Q: What is the target?

A: It is an LptE family protein from Bacteroidota, and the binder is a nanobody of 116 residues. All structures and binding outcomes here are computed predictions, with nothing measured in an assay.

Q: The target sequence is: MRCLIQQSLWVLLAACVAASWGCGVYTPYGAQTAGAKTFSVDYFTPIAPLAGPEVGQKFTEALKDLIQRQSTLRWVTEGGDIQYSGRIVGYEVSTSAVSGGQEVASQNRLTMQVQVQYGHMMEPDLAFERTFSRFADFPATSDLFDVEQELVDEINEQLTQEVFNASLGNW

The starting nanobody is: EVQLVESGGGQVETGGSLRLSCQASGSVSSIKFMAWFRQRPGKEREFVATINIANGKTTYGSSVKGRFTISRDNAKSTVYLQMNSLKPEDTAVYYCYAFLRFGQSWGQGTQVTVSS

This is the structural model for those sequences.
Amino acid sequence: MRCLIQQSLWVLLAACVAASWGCGVYTPYGAQTAGAKTFSVDYFTPIAPLAGPEVGQKFTEALKDLIQRQSTLRWVTEGGDIQYSGRIVGYEVSTSAVSGGQEVASQNRLTMQVQVQYGHMMEPDLAFERTFSRFADFPATSDLFDVEQELVDEINEQLTQEVFNASLGNW
Amino acid sequence: EVQLVESGGGQVETGGSLRLSCQASGSVSSIKFMAWFRQRPGKEREFVATINIANGKTTYGSSVKGRFTISRDNAKSTVYLQMNSLKPEDTAVYYCYAFLRFGQSWGQGTQVTVSS
Repeated sequence: MRCLIQQSLWVLLAACVAASWGCGVYTPYGAQTAGAKTFSVDYFTPIAPLAGPEVGQKFTEALKDLIQRQSTLRWVTEGGDIQYSGRIVGYEVSTSAVSGGQEVASQNRLTMQVQVQYGHMMEPDLAFERTFSRFADFPATSDLFDVEQELVDEINEQLTQEVFNASLGNW
Repeated sequence: EVQLVESGGGQVETGGSLRLSCQASGSVSSIKFMAWFRQRPGKEREFVATINIANGKTTYGSSVKGRFTISRDNAKSTVYLQMNSLKPEDTAVYYCYAFLRFGQSWGQGTQVTVSS
């Protein structure tokens, strides 16, 4: 009598809890299991005249490191389920105007542009070829050679985050 | 640039087999992976099979796993889709796809029709 009704309520409650757990786990794992498990990043060749080979190497490693930190994808040297490739297509210093009504030292700006090819072996509609551009300012009194590596690191943080958002940010 | 030409489509009875071919030409050294997709009547395009050119790894859609096999002949720049145990729901236009170092390419499609 009361035991049968109580057991039915417990079974219904357990089914609701199981359904809730199954919904959450099913949705994320099912979609990701049907998608990519590995990624690879080809070397980003610097073709911009002033970008040395180390600029391409630093960007390539920064992108790999970001994807490893912020995704479940496993890095592979070549032939990932997701593949990044590209080129450093812009690497220029320009004068940045200083606003403010006084004759203060002006800023310089290092601008870096990276052309990125992104592809997904099972989702071809996600593929893109897109150029990303970011910059870092530095005092005009500083020699670029002295600060260049810090500027490239700062720019790469911004660039790789943008590439990540464009490729993996809506998963 | 890479051009893809499919062949081997046609009509077959349920339980039969077909082999699709996709020949790549042009800058074939730029190909990173190749795939087969299909579009069934009234449905969106869906993934069928992929082969990674660098390492030969293959991946299959759940509806075709165990029945379809993707393979390649690097000497001829050709990818094949062997379709066995065909069902009426396999009726579709089958497209070859190549992901390149820069860009991508699609074939024109080949019709496969599986009769009851």

Where do they meet?

A: The site covers target strands around Q83 to R87 and Q117 to H120, nearby loops, and a short helix at P124 and D125. Numbering runs sequentially along each chain and follows no antibody scheme. Residues belong to the binder unless marked as the target's, and each step is compared with the baseline, the best design so far.

Q: How does L100G, in CDR3, fare against the starting design?

A: It is predicted to fare worse. L100 makes a backbone hydrogen bond to target Q117, which glycine only grazes. R101 also loses its backbone bond to target S85, and F102 its packing against target G86 and R87. Glycine's flexibility probably loosens the whole stretch.

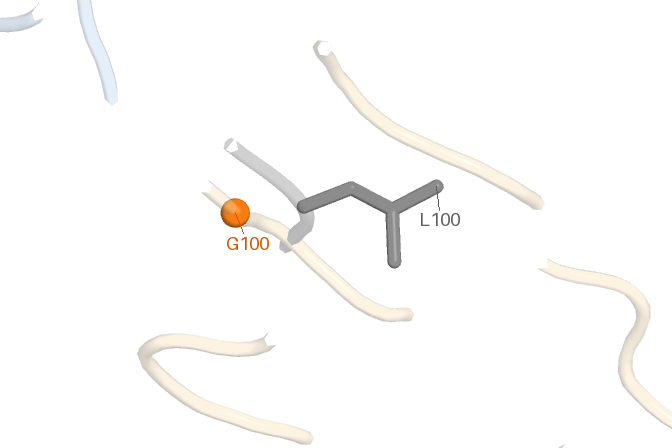
L100G is shown with the old side chain gray and the new residue orange; target residues, blue in close-ups, are too distant to appear. Here and below, any dashes link polar atoms that lie close in one sampled model; some don't hold up in repeat predictions, and the text doesn't count them.

Q: Does F102V compromise binding?

A: Yes, predicted binding suffers. This CDR3 ring lies against target G86 and R87, whereas valine just brushes target Q117 and E129. Valine seems too short to cover the surface that the target glycine leaves open.

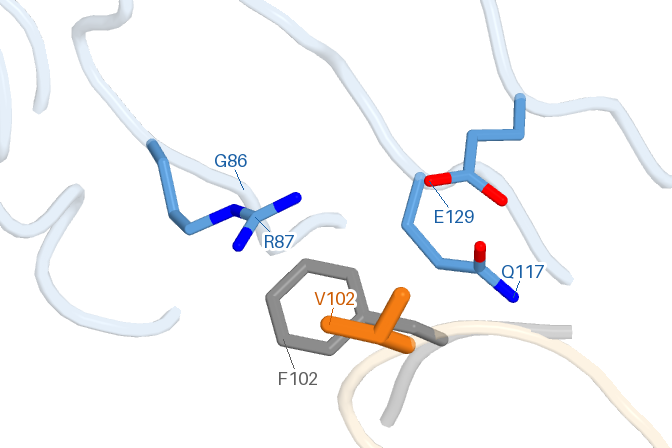
F102V is shown with target G86, R87, Q117 and E129.

Q: Is binding up, down or flat after T58V/Q104F?

A: Up, by prediction, and both changes enter the baseline. Position 58 in CDR2 has no lasting target contact either way. In CDR3, Q104 hardly reaches target P124 and A127, while phenylalanine settles against target A127 and F128. Framework contacts shift too, and R45 loses its salt bridge to target D125. The added nonpolar packing is a plausible cause, though neither change is tested alone.

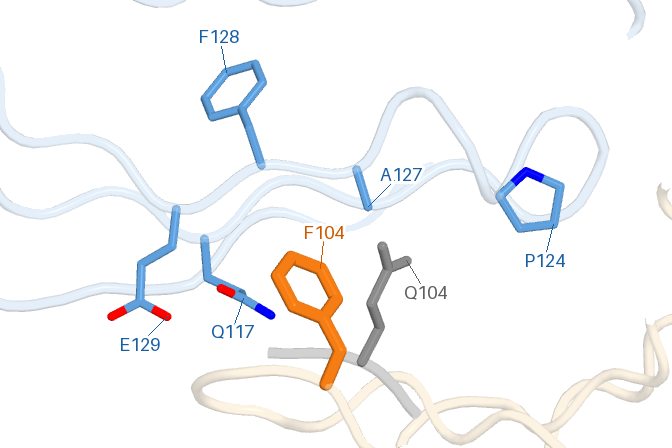
Q104F is shown with target Q117, P124, A127, F128 and E129.

Q: What does T59L/Y97L do to the strength of the complex?

A: It greatly weakens the modelled complex. Leucine at CDR2 position 59 meets target M122 as threonine does, and CDR3 position 97 stays at the fringe of target P124. L100 loses its backbone bond to target Q117, but the contacts do not reveal which change is responsible.

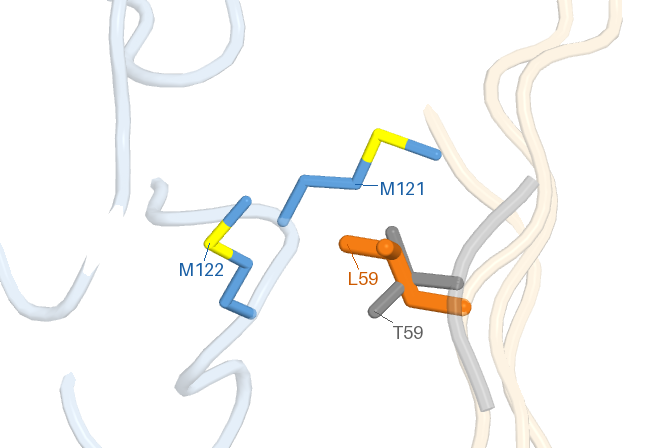
T59L is shown with target M121 and M122.

Q: Is F33R/A54L favourable for binding?

A: No, it is predicted to be highly unfavourable. In the baseline, F33 in CDR1 rests against target H120, M121 and P124, and A54 in CDR2 against target E78. The variant cannot be placed reliably, so its contacts are unknown. A charge on that largely nonpolar patch could be costly, as could extra bulk at 54.

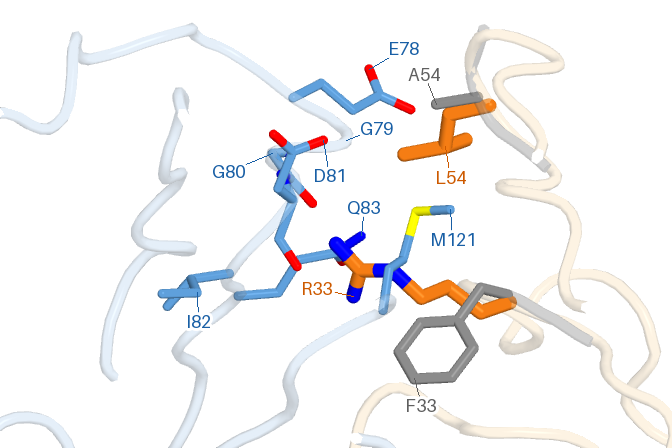
F33R/A54L is laid onto the earlier design's pose, with target E78 to Q83 and M121.

Q: How does K57R fare against the baseline?

A: Far worse, in the prediction. Both side chains form a salt bridge from CDR2 to target D81, so that contact does not explain it. Elsewhere, F33 and F47 lose their packing with target P124, and F37 and F47 gain it with target M122. Arginine's broader tip may alter how the binder sits.

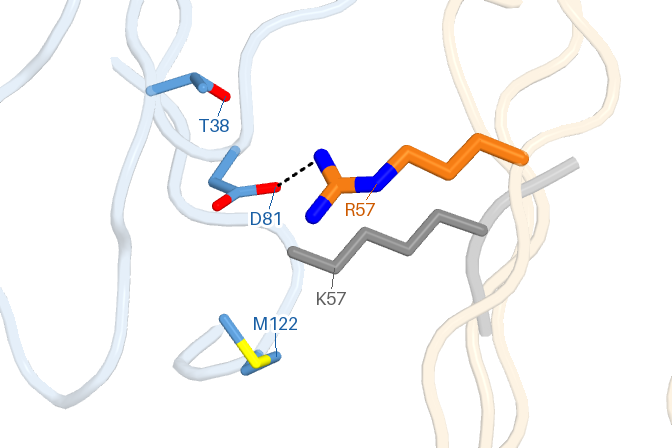
K57R is shown with target T38, D81 and M122.

Q: Does F33Y/N55D compromise binding?

A: Yes, computed binding is weaker. Tyrosine keeps the contact with target M121 but gives up target H120 and P124. In CDR2, N55 skims target G79, and aspartate finds no lasting partner. The hydroxyl may fit poorly, or the new charge may be repelled by the target's acidic loop around E78 and D81.

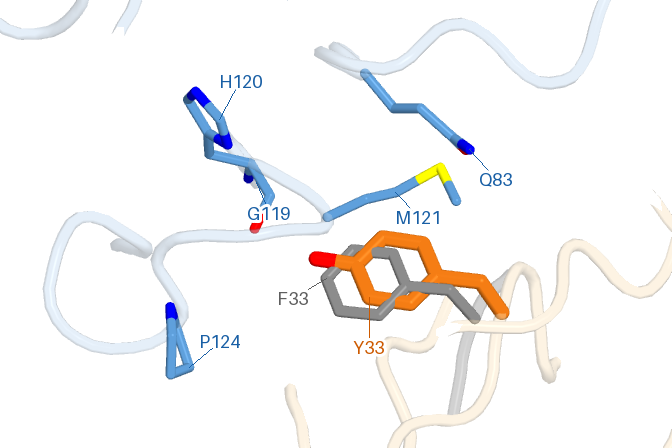
F33Y is shown with target Q83, G119, H120, M121 and P124.

Q: Up, down or flat after F102S?

A: Predicted binding is sharply down. Serine gains a hydrogen bond to target E129 but gives up the ring's packing against target G86 and R87. A small polar group apparently cannot replace that broad contact.

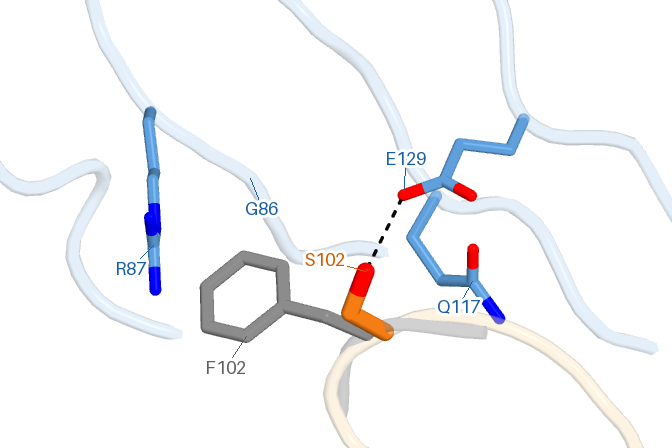
F102S is shown with target G86, R87, Q117 and E129.

Q: What does V28I do to the complex?

A: It strengthens the modelled complex and joins the baseline. Neither residue at this CDR1 position holds a steady target contact, so the effect is presumably indirect. T50 gains packing with target P124 and T59 a hydrogen bond to the backbone of target M121, while A54 leaves target E78.

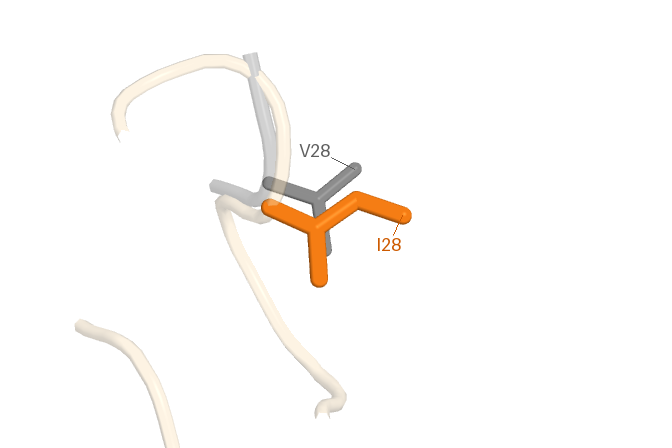
V28I is shown with no target residue near enough to draw.

Q: Is N52S/Y97F favourable?

A: It is predicted to be about neutral, so the baseline stands. Serine in CDR2 still lies against target M121 but lacks asparagine's hydrogen bond to the backbone of target G79. Position 97 remains in glancing contact with target P124, and F47 picks up target M122.

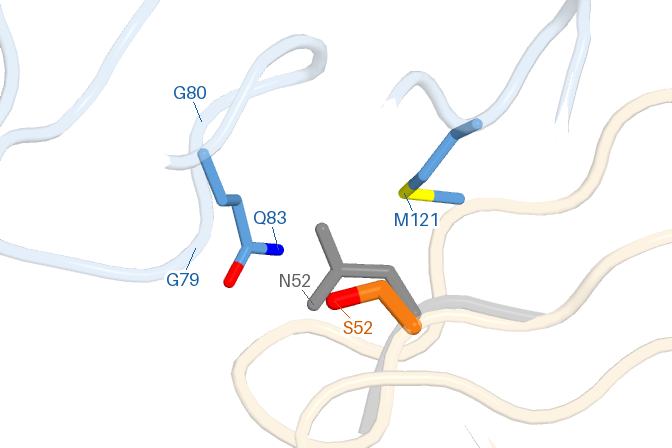
N52S is shown with target G79, G80, Q83 and M121.

Q: How does F99L fare?

A: It is predicted to fare far worse. F99 in CDR3 spans target Q117, Y118, G119 and A127, and leucine retains only the glycine contact. F33 also loses target G119 and P124. A flat ring probably covers this strand better than a branched chain can.

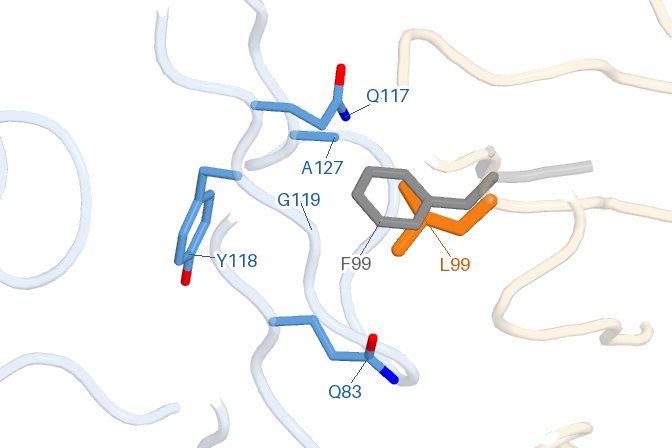
F99L is shown with target Q83, Q117, Y118, G119 and A127.

Q: Does I51V/G103T compromise binding?

A: Yes, severely, according to the prediction. Position 51 in CDR2 loses only a faint contact with target M121, and threonine in CDR3 keeps glycine's backbone bond to target Q117. Yet F33 comes away from target G119 and P124. A side chain at 103 might strain the loop, or the smaller valine might alter the binder's own packing.

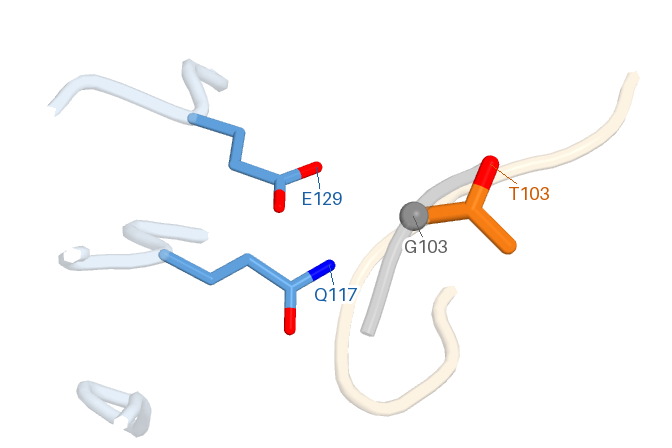
G103T is shown with target Q117 and E129.

Q: Up, down or flat after N52S alone?

A: Computed binding is far down. The hydrogen bond to target G79 disappears, and serine now scarcely reaches target M121. Since N52S/Y97F roughly matches this same baseline, Y97F may compensate, although its contacts do not show how.

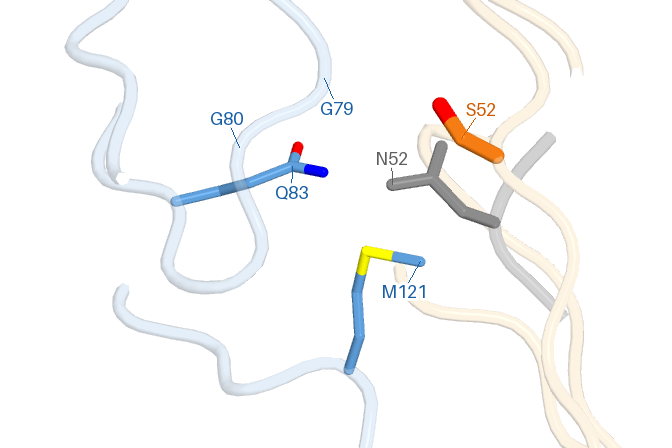
N52S alone is shown with target G79, G80, Q83 and M121.

Q: What does K32N/F104H do to the complex?

A: It is predicted to weaken it greatly. In CDR1, K32's salt bridge to target D42 gives way to a hydrogen bond and packing with target Q83. F104 lies across target Q117, A127, F128 and E129, whereas histidine merely grazes the alanine. Both the lost charge pair and the lost packing could contribute.

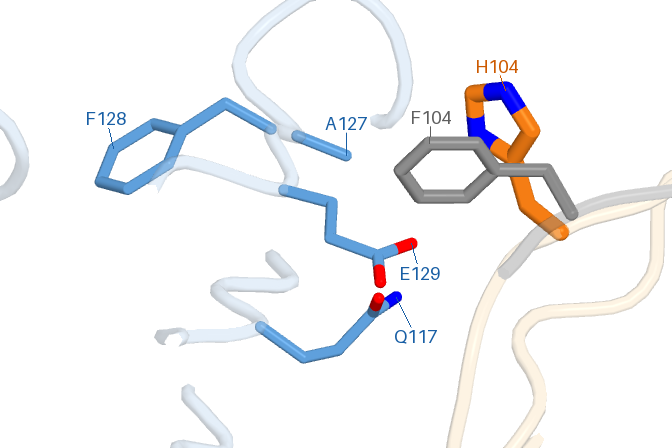
F104H is shown with target Q117, A127, F128 and E129.

Q: Is T59W favourable?

A: Yes, the prediction is favourable, and it enters the baseline. Tryptophan gives up threonine's hydrogen bond to the backbone of target M121 but stays against target M122, while K57 gains packing with target M121. The broad ring may suit methionine's flexible, sulfur-bearing chain. Being nonpolar may not be enough, given T59L/Y97L, though that step also alters position 97.

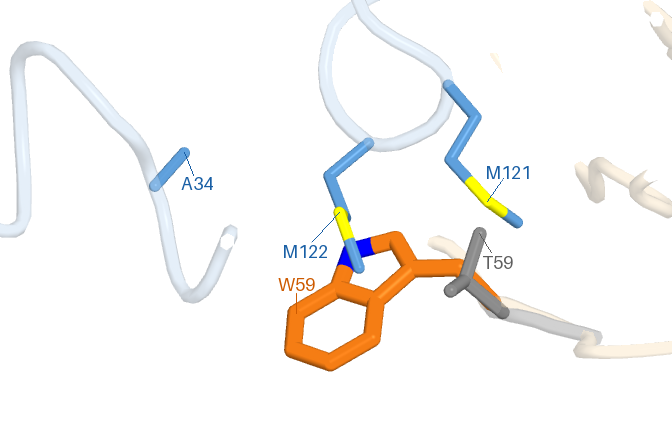
T59W is shown with target A34, M121 and M122.

Q: How does F99I fare?

A: Far worse, by prediction. No dependable bound arrangement emerges to compare with the ring's contacts at target Q117, Y118, G119 and A127. Together with F99L, this suggests that the position needs aromatic shape as well as hydrophobicity.

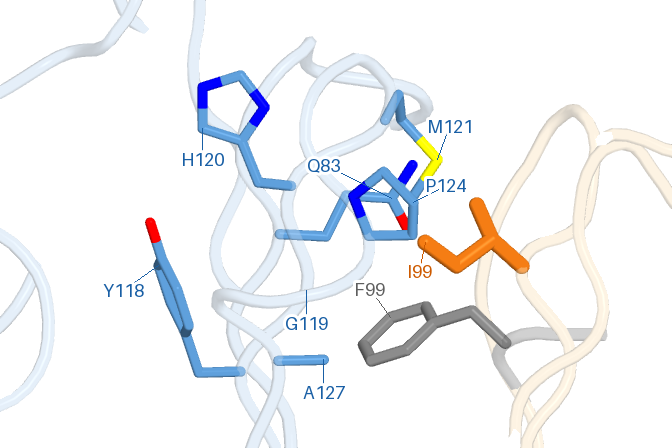
F99I is shown with target Q83, Y118 to M121, P124 and A127.

Q: Does K32N/F102L compromise binding?

A: Yes, predicted binding falls. Asparagine again exchanges the salt bridge to target D42 for a hydrogen bond to target Q83. Leucine preserves packing with target G86 and R87, but G103 loses a backbone bond to target E129. Either change could account for the decline.

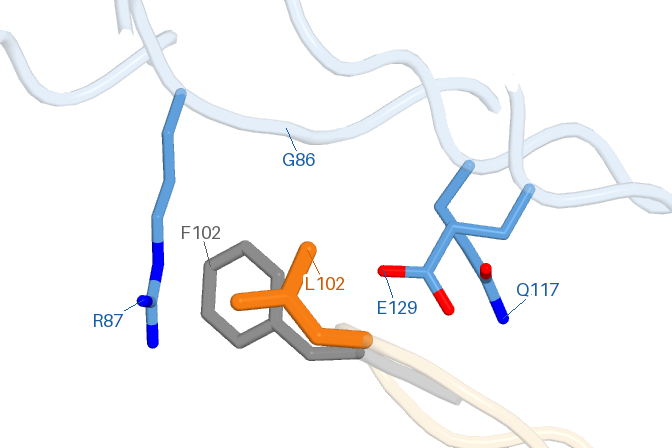
F102L is shown with target G86, R87, Q117 and E129.

Q: Which design is best overall?

A: The one carrying V28I/T58V/T59W/Q104F, which is predicted to bind far better than the start, with a confidently modelled interface.

Its sequence is: EVQLVESGGGQVETGGSLRLSCQASGSISSIKFMAWFRQRPGKEREFVATINIANGKVWYGSSVKGRFTISRDNAKSTVYLQMNSLKPEDTAVYYCYAFLRFGFSWGQGTQVTVSS

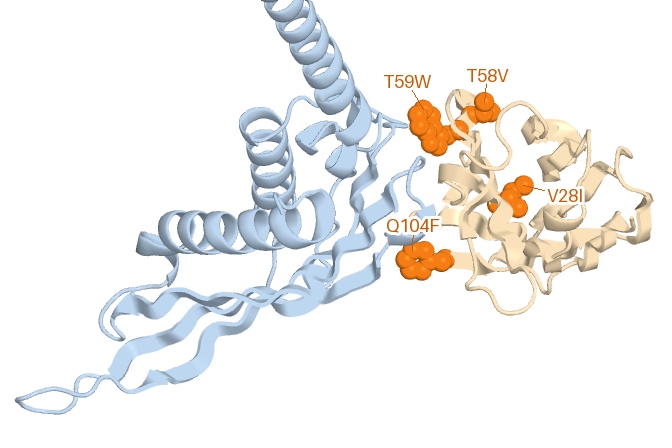
The final complex is shown with the target pale blue, the binder pale orange and the side chains that differ from the start as orange spheres.

Q: What does this target want from a binder?

A: The predictions favour aromatic rings across the site: F99 over target Q117 to G119, F102 on target G86 and R87, F104 along target A127 to E129, F33 by target M121 and P124, and W59 on target M122. Framework F37 and F47 cover the target's short helix.

Around these, the favoured design keeps CDR3 backbone bonds to target S85, Q117 and E129, and asparagine at 52 for the bond to target G79. Positive side chains meet the acidic ones, with K32 and R101 at target D42 and K57 at target D81. Isoleucine at 28 appears to help indirectly.

The predictions argue against leucine or isoleucine at 99, small residues at 102, glycine at 100, arginine at 57 and serine alone at 52. Replacing K32, F33, G103 or F104 also looks risky, though that evidence comes only from paired changes.